Designing a minibinder for dihydrofolate reductase

A tryptophan, set in a helix beside a tyrosine and a phenylalanine, marks the binding site studied here on dihydrofolate reductase from Sphingobacteriaceae. All structures and effects on binding below are computed predictions, not measurements.

Target sequence: MRTLKLQMLITLDGFGIEPPDGDGQAIVWDDEVEIFCVENLKNVDRIVLGRKTADDFIPYWMKVAEDPGHKEYPLGRPLTDIPKTVFSTRPPDKSWSNTTVVAGDIVTEIEQLKNESGGDMIVYGGYSFVSALIRNRLIDTYYLLVHPLMMGRGQRIQQDLQRYLKLDLQQCRAFPHGVVLLHYTQPKA

Starting binder, 67 residues: DDSSSSEFVEAVAELFQEAKNDDDKEEVIAALRRSGNKTLDKLADALESGKINFEEAKRFYRFFAFQ

Computed backbone of the complex, before any changes:
Amino acid sequence: MRTLKLQMLITLDGFGIEPPDGDGQAIVWDDEVEIFCVENLKNVDRIVLGRKTADDFIPYWMKVAEDPGHKEYPLGRPLTDIPKTVFSTRPPDKSWSNTTVVAGDIVTEIEQLKNESGGDMIVYGGYSFVSALIRNRLIDTYYLLVHPLMMGRGQRIQQDLQRYLKLDLQQCRAFPHGVVLLHYTQPKA
Amino acid sequence: DDSSSSEFVEAVAELFQEAKNDDDKEEVIAALRRSGNKTLDKLADALESGKINFEEAKRFYRFFAFQ
């Protein structure tokens, strides 16, 4: 079965990053984290997204991919080219290419994708969609890029768990500017 | 609503990718506020108030679009 990866940047206390609402906070740019993001796409042939993220993700990275001289072209090109499945009741935007929109049950649709032949799949967001994936045990492996920041409020990616989710540590990697990769896998049933 | 959403996101992405100075800052702030998105409105507030500079706002928008 195909592996569904989660890759998300979160605060040390588990929230999605938001703009400052007081004293400034630094979103850390790190070239080595960027290299990791590109490397993590090596065997990926399907991107899965919630609609809210897709609405921003797809046009943003298409724009990056139009310019081979863009500093993020090495990421933007594969993020544009890899086929996408977007969960939504609304049709795809006319400008979107290589994108399928599905409105079915999340467990049914993801399990169907996992049973197809292919490489790995990856999801980036949004927070409510990812929370539903986690709650239903659909994420096989977690790549959490932990930012050196506590927010104390906001939206978490793991909400409304009815029971504990145990994970196995695969890797812990610190980057030069304070981001930490935590790589966990979900045990198979 | 859909046409305005996609065209708008592409325009904001272009503004951030091409913006080089503070003259472009007002245009970016106006675009972010027109998005109807609560997070982008907070970004506009932070940029307008000087809590973050333009490069920090551009960096945040990139991460916003990523996830």
């Amino acid at each position: 079965m195909r592996t569904l990866k989660l890759q998300m940047l979160i605060t040390l206390d588990g929230f999605g990053i938001e703009p400052p609402d007081g004293d400034g906070q630094a979103i850390v740019w790190d070239d080595e984290v960027e290299i990791f993001c590109v490397e993590n796409l090596k065997n990926v042939d399907r991107i899965v997204l919630g609609r809210k993220t897709a609405d921003d993700f797809i046009p943003y990275w298409m724009k990056v991919a139009e310019d081979p001289g863009h500093k993020e072209y090495p990421l933007g090109r594969p993020l544009t080219d890899i086929p996408k499945t977007v969960f939504s009741t609304r049709p795809p935007d006319k400008s979107w290419s290589n994108t399928t929109v599905v409105a079915g049950d999340i467990v049914t649709e993801i399990e169907q994708l996992k049973n197809e032949s292919g490489g790995d799949m990856i999801v980036y967001g949004g927070y409510s969609f990812v929370s539903a994936l986690i709650r239903n045990r659909l994420i096989d492996t977690y790549y959490l890029l932990v930012h050196p920041l506590m927010m104390g409020r906001g939206q978490r990616i793991q909400q409304d768990l009815q029971r504990y989710l145990k994970l196995d540590l695969q890797q812990c990697r610190a980057f030069p500017h304070g981001v930490v990769l935590l790589h966990y896998t979900q045990p198979k049933a | 609503d859909d046409s305005s959403s996609s065209e708008f996101v592409e325009a904001v992405a272009e503004l951030f990718q091409e913006a080089k100075n503070d003259d472009d800052k007002e245009e970016v702030i106006a675009a972010l506020r027109r998005s109807g998105n609560k997070t982008l409105d907070k970004l506009a507030d932070a940029l307008e108030s000087g809590k973050i500079n333009f490069e920090e706002a551009k960096r945040f928008y990139r991460f916003f679009a990523f996830q």

Each variant is built on the best design so far, called the reference. Changes always refer to binder residues.

1. Problem: Which is predicted to bind more strongly, A46→S/R59→K or the reference? Solution: Neither; they look about equivalent, and the reference stays. Binder S46, in helix 3, hydrogen-bonds to the backbone of target P20, which alanine only grazes. Binder K59, in helix 4, keeps arginine's hydrogen bond to the target I27 backbone but loses its packing on target W29. Gains and losses may cancel.

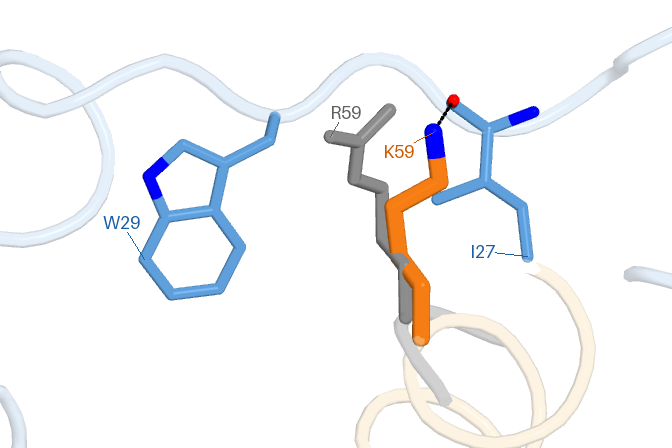
R59→K near target I27 and W29, with the old side chain gray, the new one orange and target residues blue. Throughout, dashed lines are the polar contacts of just the one model drawn; some don't hold up in repeat predictions, and the text doesn't count them.

2. Problem: Does E10→S/F60→H move predicted binding up, down or not at all? Solution: Down, by a lot, so the reference stays. In binder helix 1, E10 rests on target P59, which serine hardly reaches. In helix 4, binder F60 covers target I17, E18, P19 and I27, whereas histidine meets only P19 and P20. The smaller, more polar ring probably suits the isoleucines poorly, though either change could be responsible.

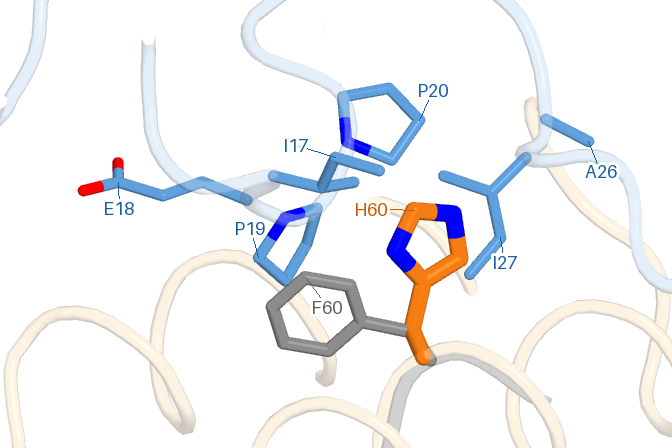
F60→H beside target I17, E18, P19, P20, A26 and I27.

3. Problem: Is the predicted effect of A13→M/F63→M on affinity positive, negative or null? Solution: Strongly positive, and this variant becomes the reference. Binder M13, in helix 1, keeps alanine's contact with target Y60 and extends to K63. Binder M63, in helix 4, still packs on target L9 and I27 but trades W29 for I17. Binder S5 also gains a hydrogen bond to the target D55 backbone. Flexible nonpolar chains may fit these surfaces better, but the two contributions cannot be separated.

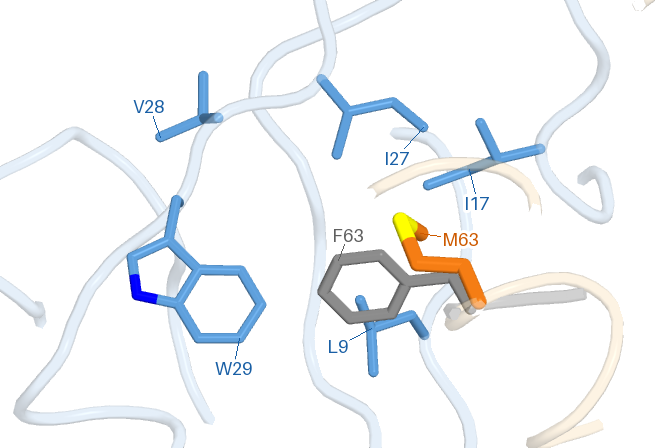
F63→M among target L9, I17, I27, V28 and W29.

4. Problem: Rank A46→R/R59→I against the reference: which should bind more strongly? Solution: The reference is predicted to, and it stays. Binder R46 gains a hydrogen bond to the target P20 backbone and a salt bridge with D21, but approaches the like charge of target R153. At binder position 59, isoleucine packs on target I27 instead of W29. Repulsion, or the loss of arginine's long reach at 59, may outweigh the new bonds.

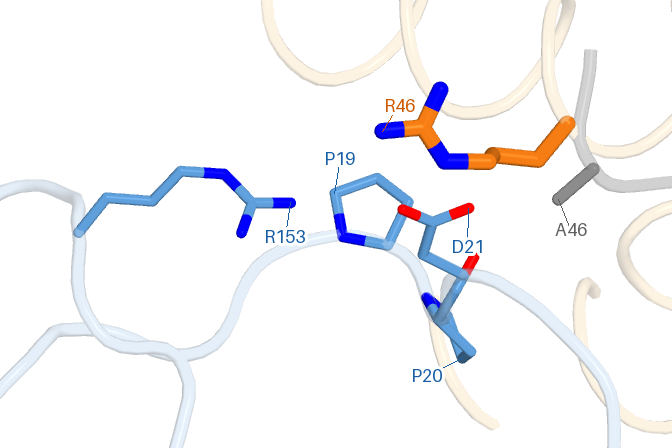
A46→R near target P19, P20, D21 and R153.

5. Problem: Up, down or flat: how does S6→D/Q67→N affect modelled binding? Solution: Sharply down, and neither change is kept. In binder helix 1, S6 hydrogen-bonds to target S95 and W96, while aspartate holds only the W96 bond. At the binder's C-terminus, asparagine preserves glutamine's hydrogen bonds to target L9, T53 and Y127 but no longer packs on M8. Shorter reach and an added charge may both cost something, though these modest losses hardly explain so large a drop.

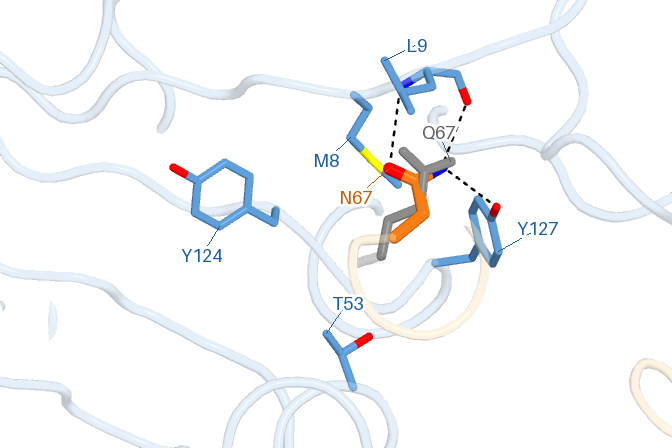
Q67→N with target M8, L9, T53, Y124 and Y127.

6. Problem: Is the computed effect of N37→Q/F66→L positive, negative or null? Solution: Strongly negative, so the reference stands. Binder loop position 37 only brushes the target with either side chain. Binder F66, at the end of helix 4, sits among target F57, W61, L75, L79 and Y124. Leucine keeps the aromatic neighbors but misses L75 and L79, suggesting that it underfills this hydrophobic pocket.

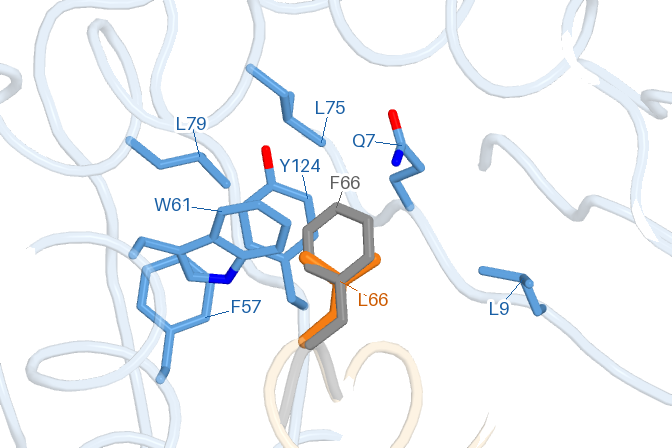
F66→L among target Q7, L9, F57, W61, L75, L79 and Y124.

7. Problem: Which is expected to bind more strongly, R62→Y/F66→I or the reference? Solution: The reference, by a wide margin, and it remains in place. Binder R62, in helix 4, forms salt bridges with target E34 and E72. Tyrosine packs on target W29, Y60, W61 and E72 but offers no positive charge. Binder I66 retains only target W61 from phenylalanine's pocket. Lost charge pairing and poorer filling probably both matter.

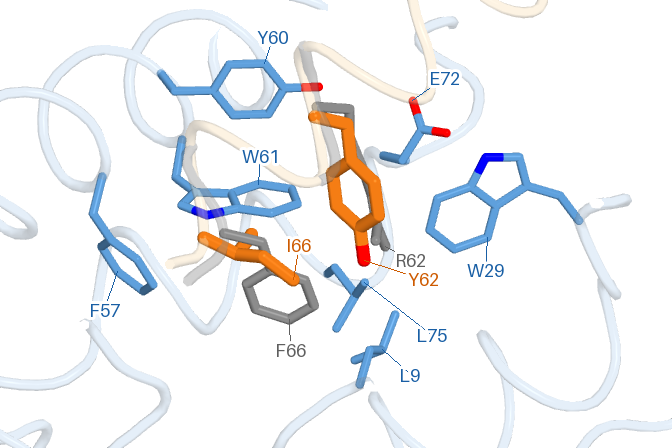
F66→I/R62→Y with target L9, W29, F57, Y60, W61, E72 and L75.

8. Problem: Does S6→N/F60→S send predicted binding up, down or nowhere? Solution: Far down, and both changes are dropped. The variant has no reliable bound placement, so its contacts are unknown. In the reference, binder S6 bonds to target S95 and W96, and binder F60 covers the I17–P19 loop and I27. Serine at 60 plausibly leaves that surface bare, although the change at 6 may contribute.

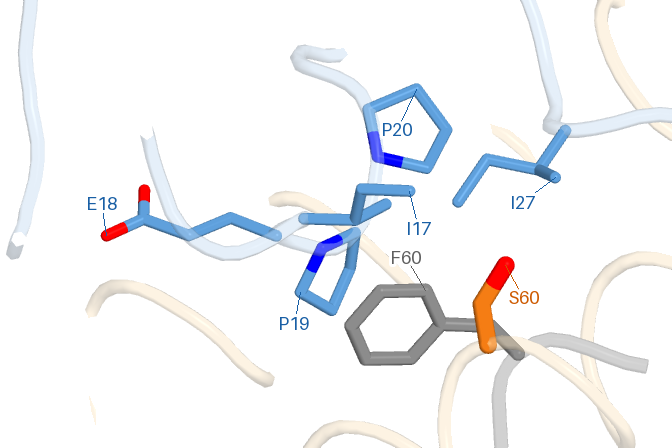
F60→S with target I17, E18, P19, P20 and I27.

9. Problem: Is the expected effect of S4→Y/R62→H on affinity positive, negative or null? Solution: Negative, leaving the reference unchanged. Binder S4, in the opening loop, hydrogen-bonds to target D93, while tyrosine finds no lasting partner. Binder H62 packs among the target's aromatic rings and hydrogen-bonds to its Y60, but loses the salt bridges with E34 and E72. As with tyrosine at 62, a mostly neutral ring seems a poor substitute for a positive charge.

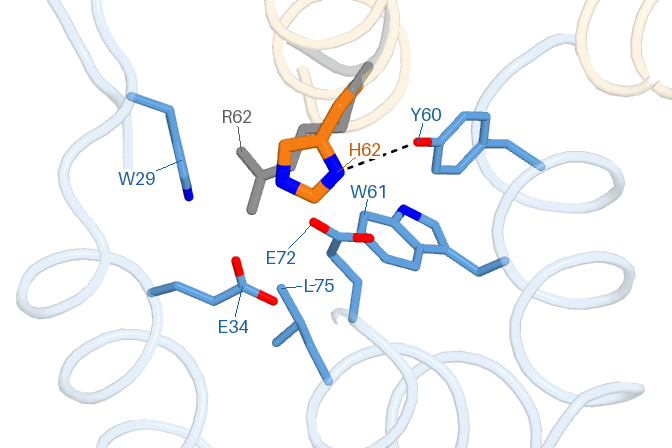
R62→H with target W29, E34, Y60, W61, E72 and L75.

10. Problem: Rank S6→T/Y61→F against the reference: which looks the stronger binder? Solution: The reference is predicted to be stronger and is retained. Binder T6 still touches target P59 but hydrogen-bonds to D93 instead of S95 and W96. In helix 4, binder F61 packs on target Y60 just as tyrosine does. Binder D2 gains a salt bridge with target R90 but nears the like-charged D55. The rearranged polar contacts may be less favorable, though the missing hydroxyl at 61 could also matter.

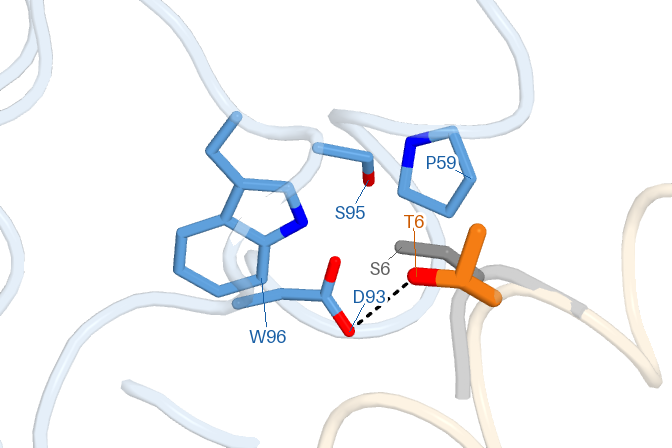
S6→T near target P59, D93, S95 and W96.

11. Problem: Up, down or flat: what does E56→Q/F66→N do to computed binding? Solution: Steeply down, so the reference holds. The variant cannot be placed on the target with confidence. In the reference, binder E56, in helix 4, rests on target A26, and binder F66 fills the pocket by target W61. A small polar amide probably suits that pocket badly, in line with the other variants that shrink position 66.

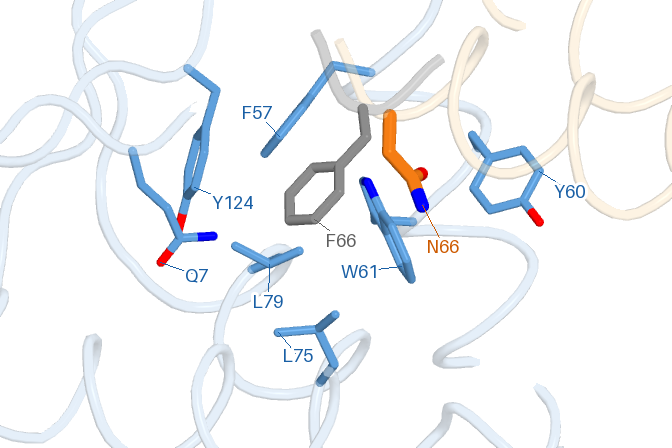
F66→N, laid onto the reference's pose, with target Q7, F57, Y60, W61, L75, L79 and Y124.

12. Problem: Is the predicted effect of N37→Y/R59→Y positive, negative or null? Solution: Strongly negative, and neither change carries forward. No dependable binding arrangement emerges. In the reference, binder N37 merely skims target K52, and binder R59 lies against target W29. A rigid ring might fit poorly at either position, but the contacts cannot settle this.

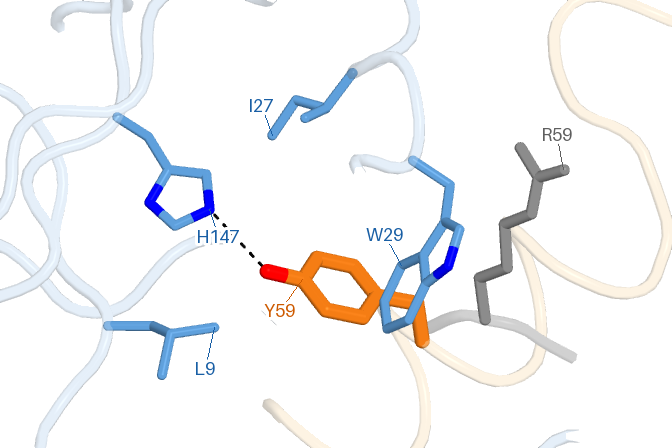
R59→Y with target L9, I27, W29 and H147.

13. Problem: Which is modelled as binding more strongly, M13→L/L43→I or the reference? Solution: The reference, by far, so it stays. Binder M13 packs on target Y60 and K63, and binder L43, in helix 3, packs on target P19. Neither replacement keeps a stable target contact, and binder S5 loses its hold on target D55. Both changes remain nonpolar, so altered branching and shape are the likely difficulty.

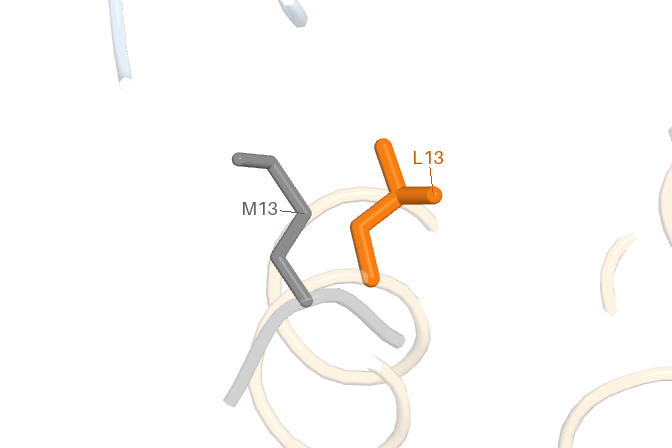
M13→L, with the old binder laid onto the new pose and no target residue close enough to draw.

14. Problem: Does A46→W/K51→Y take expected binding up, down or leave it flat? Solution: Far down, and the reference is kept. The variant's position on the target is too uncertain to read contacts from. In the reference, binder A46 just grazes target P20, and binder K51, in a loop, lies on target D21 and G22. Bulky rings may crowd this acidic target loop, and removing lysine takes away a complementary charge.

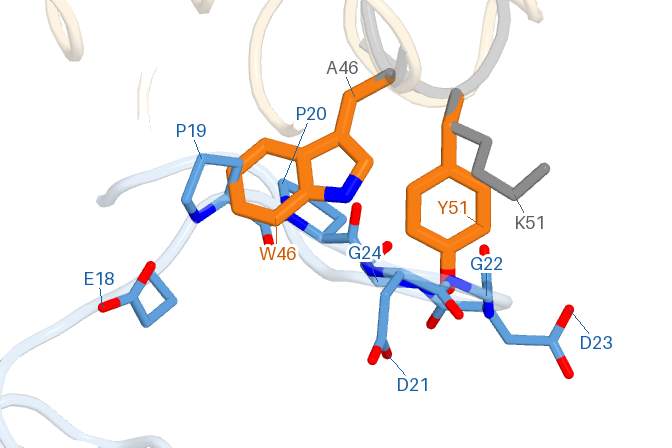
K51→Y/A46→W, laid onto the reference's pose, along the target loop from E18 to G24.

15. Problem: Is the computed effect of F60→Y/M63→I on affinity positive, negative or null? Solution: Positive, making this variant the new reference. Binder Y60 keeps phenylalanine's contacts, adds target P20 and A26, and hydrogen-bonds to the target I27 backbone. Binder I63 holds target L9 and I17 while exchanging I27 for W29. Unlike histidine or serine, tyrosine preserves the full nonpolar ring while adding a polar anchor. That may explain the gain, though isoleucine could share the credit.

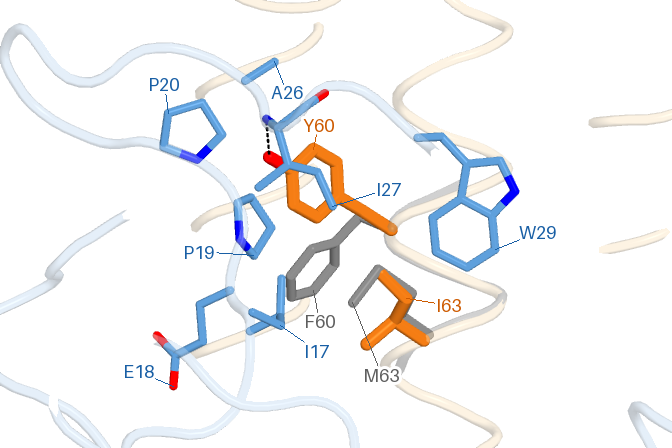
F60→Y/M63→I with target I17, E18, P19, P20, A26, I27 and W29.

16. Problem: Rank L43→K/F64→M against the reference: which should bind more strongly? Solution: The reference is predicted to be much stronger, and it stays. The variant yields no trustworthy bound structure. In the reference, binder L43 packs on target P19, and binder F64, in helix 4, packs on target D56. Putting a charge against proline or removing the ring could disturb the interface or the binder's own fold.

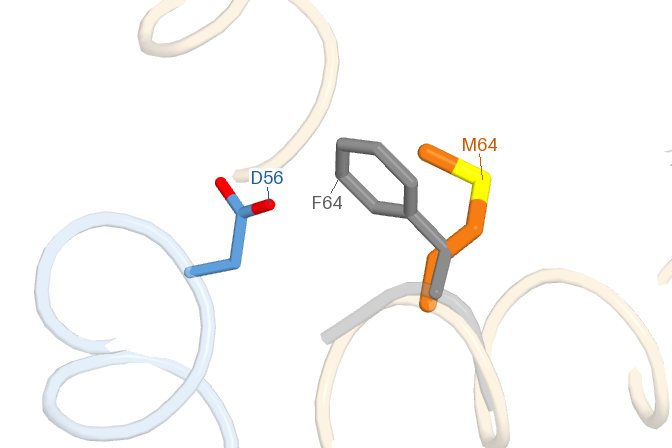
F64→M beside target D56.

The best design is variant 15, which carries A13→M/F60→Y/F63→I relative to the start. It is predicted to bind far better than the starting binder, with a confidently modelled interface.

Final sequence: DDSSSSEFVEAVMELFQEAKNDDDKEEVIAALRRSGNKTLDKLADALESGKINFEEAKRYYRIFAFQ

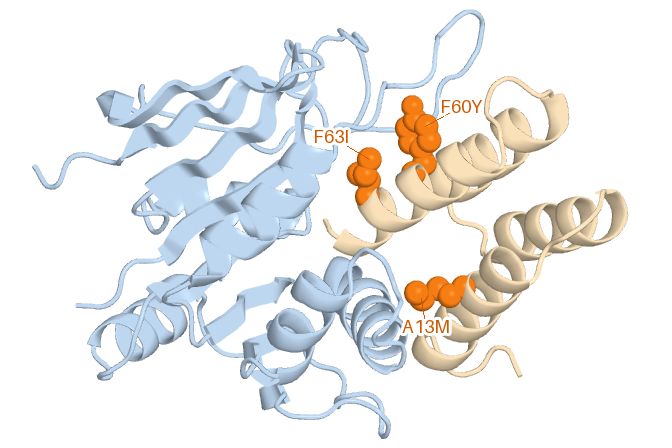
The final complex, with the target pale blue, the binder pale orange and side chains that differ from the start as orange spheres.

What does this target want? The predictions favor an interface built around binder helix 4: phenylalanine at 66 in the pocket lined by target F57, W61 and Y124, tyrosine at 60 across the target I17–P20 loop, isoleucine or methionine at 63 against target L9 and I17, and arginine at 62 near target E72. Around these, they favor binder M13 on target Y60 and K63, binder L43 on target P19, binder S6 bonding to target S95 and W96, and binder Q67 reaching target M8 and L9.

They disfavor smaller side chains at binder positions 60 and 66, loss of the charge at 62, and bulky rings beside the target's P20–G22 loop. Because every variant pairs two changes, these preferences are inferences, best supported where several variants agree, as at 60, 62 and 66.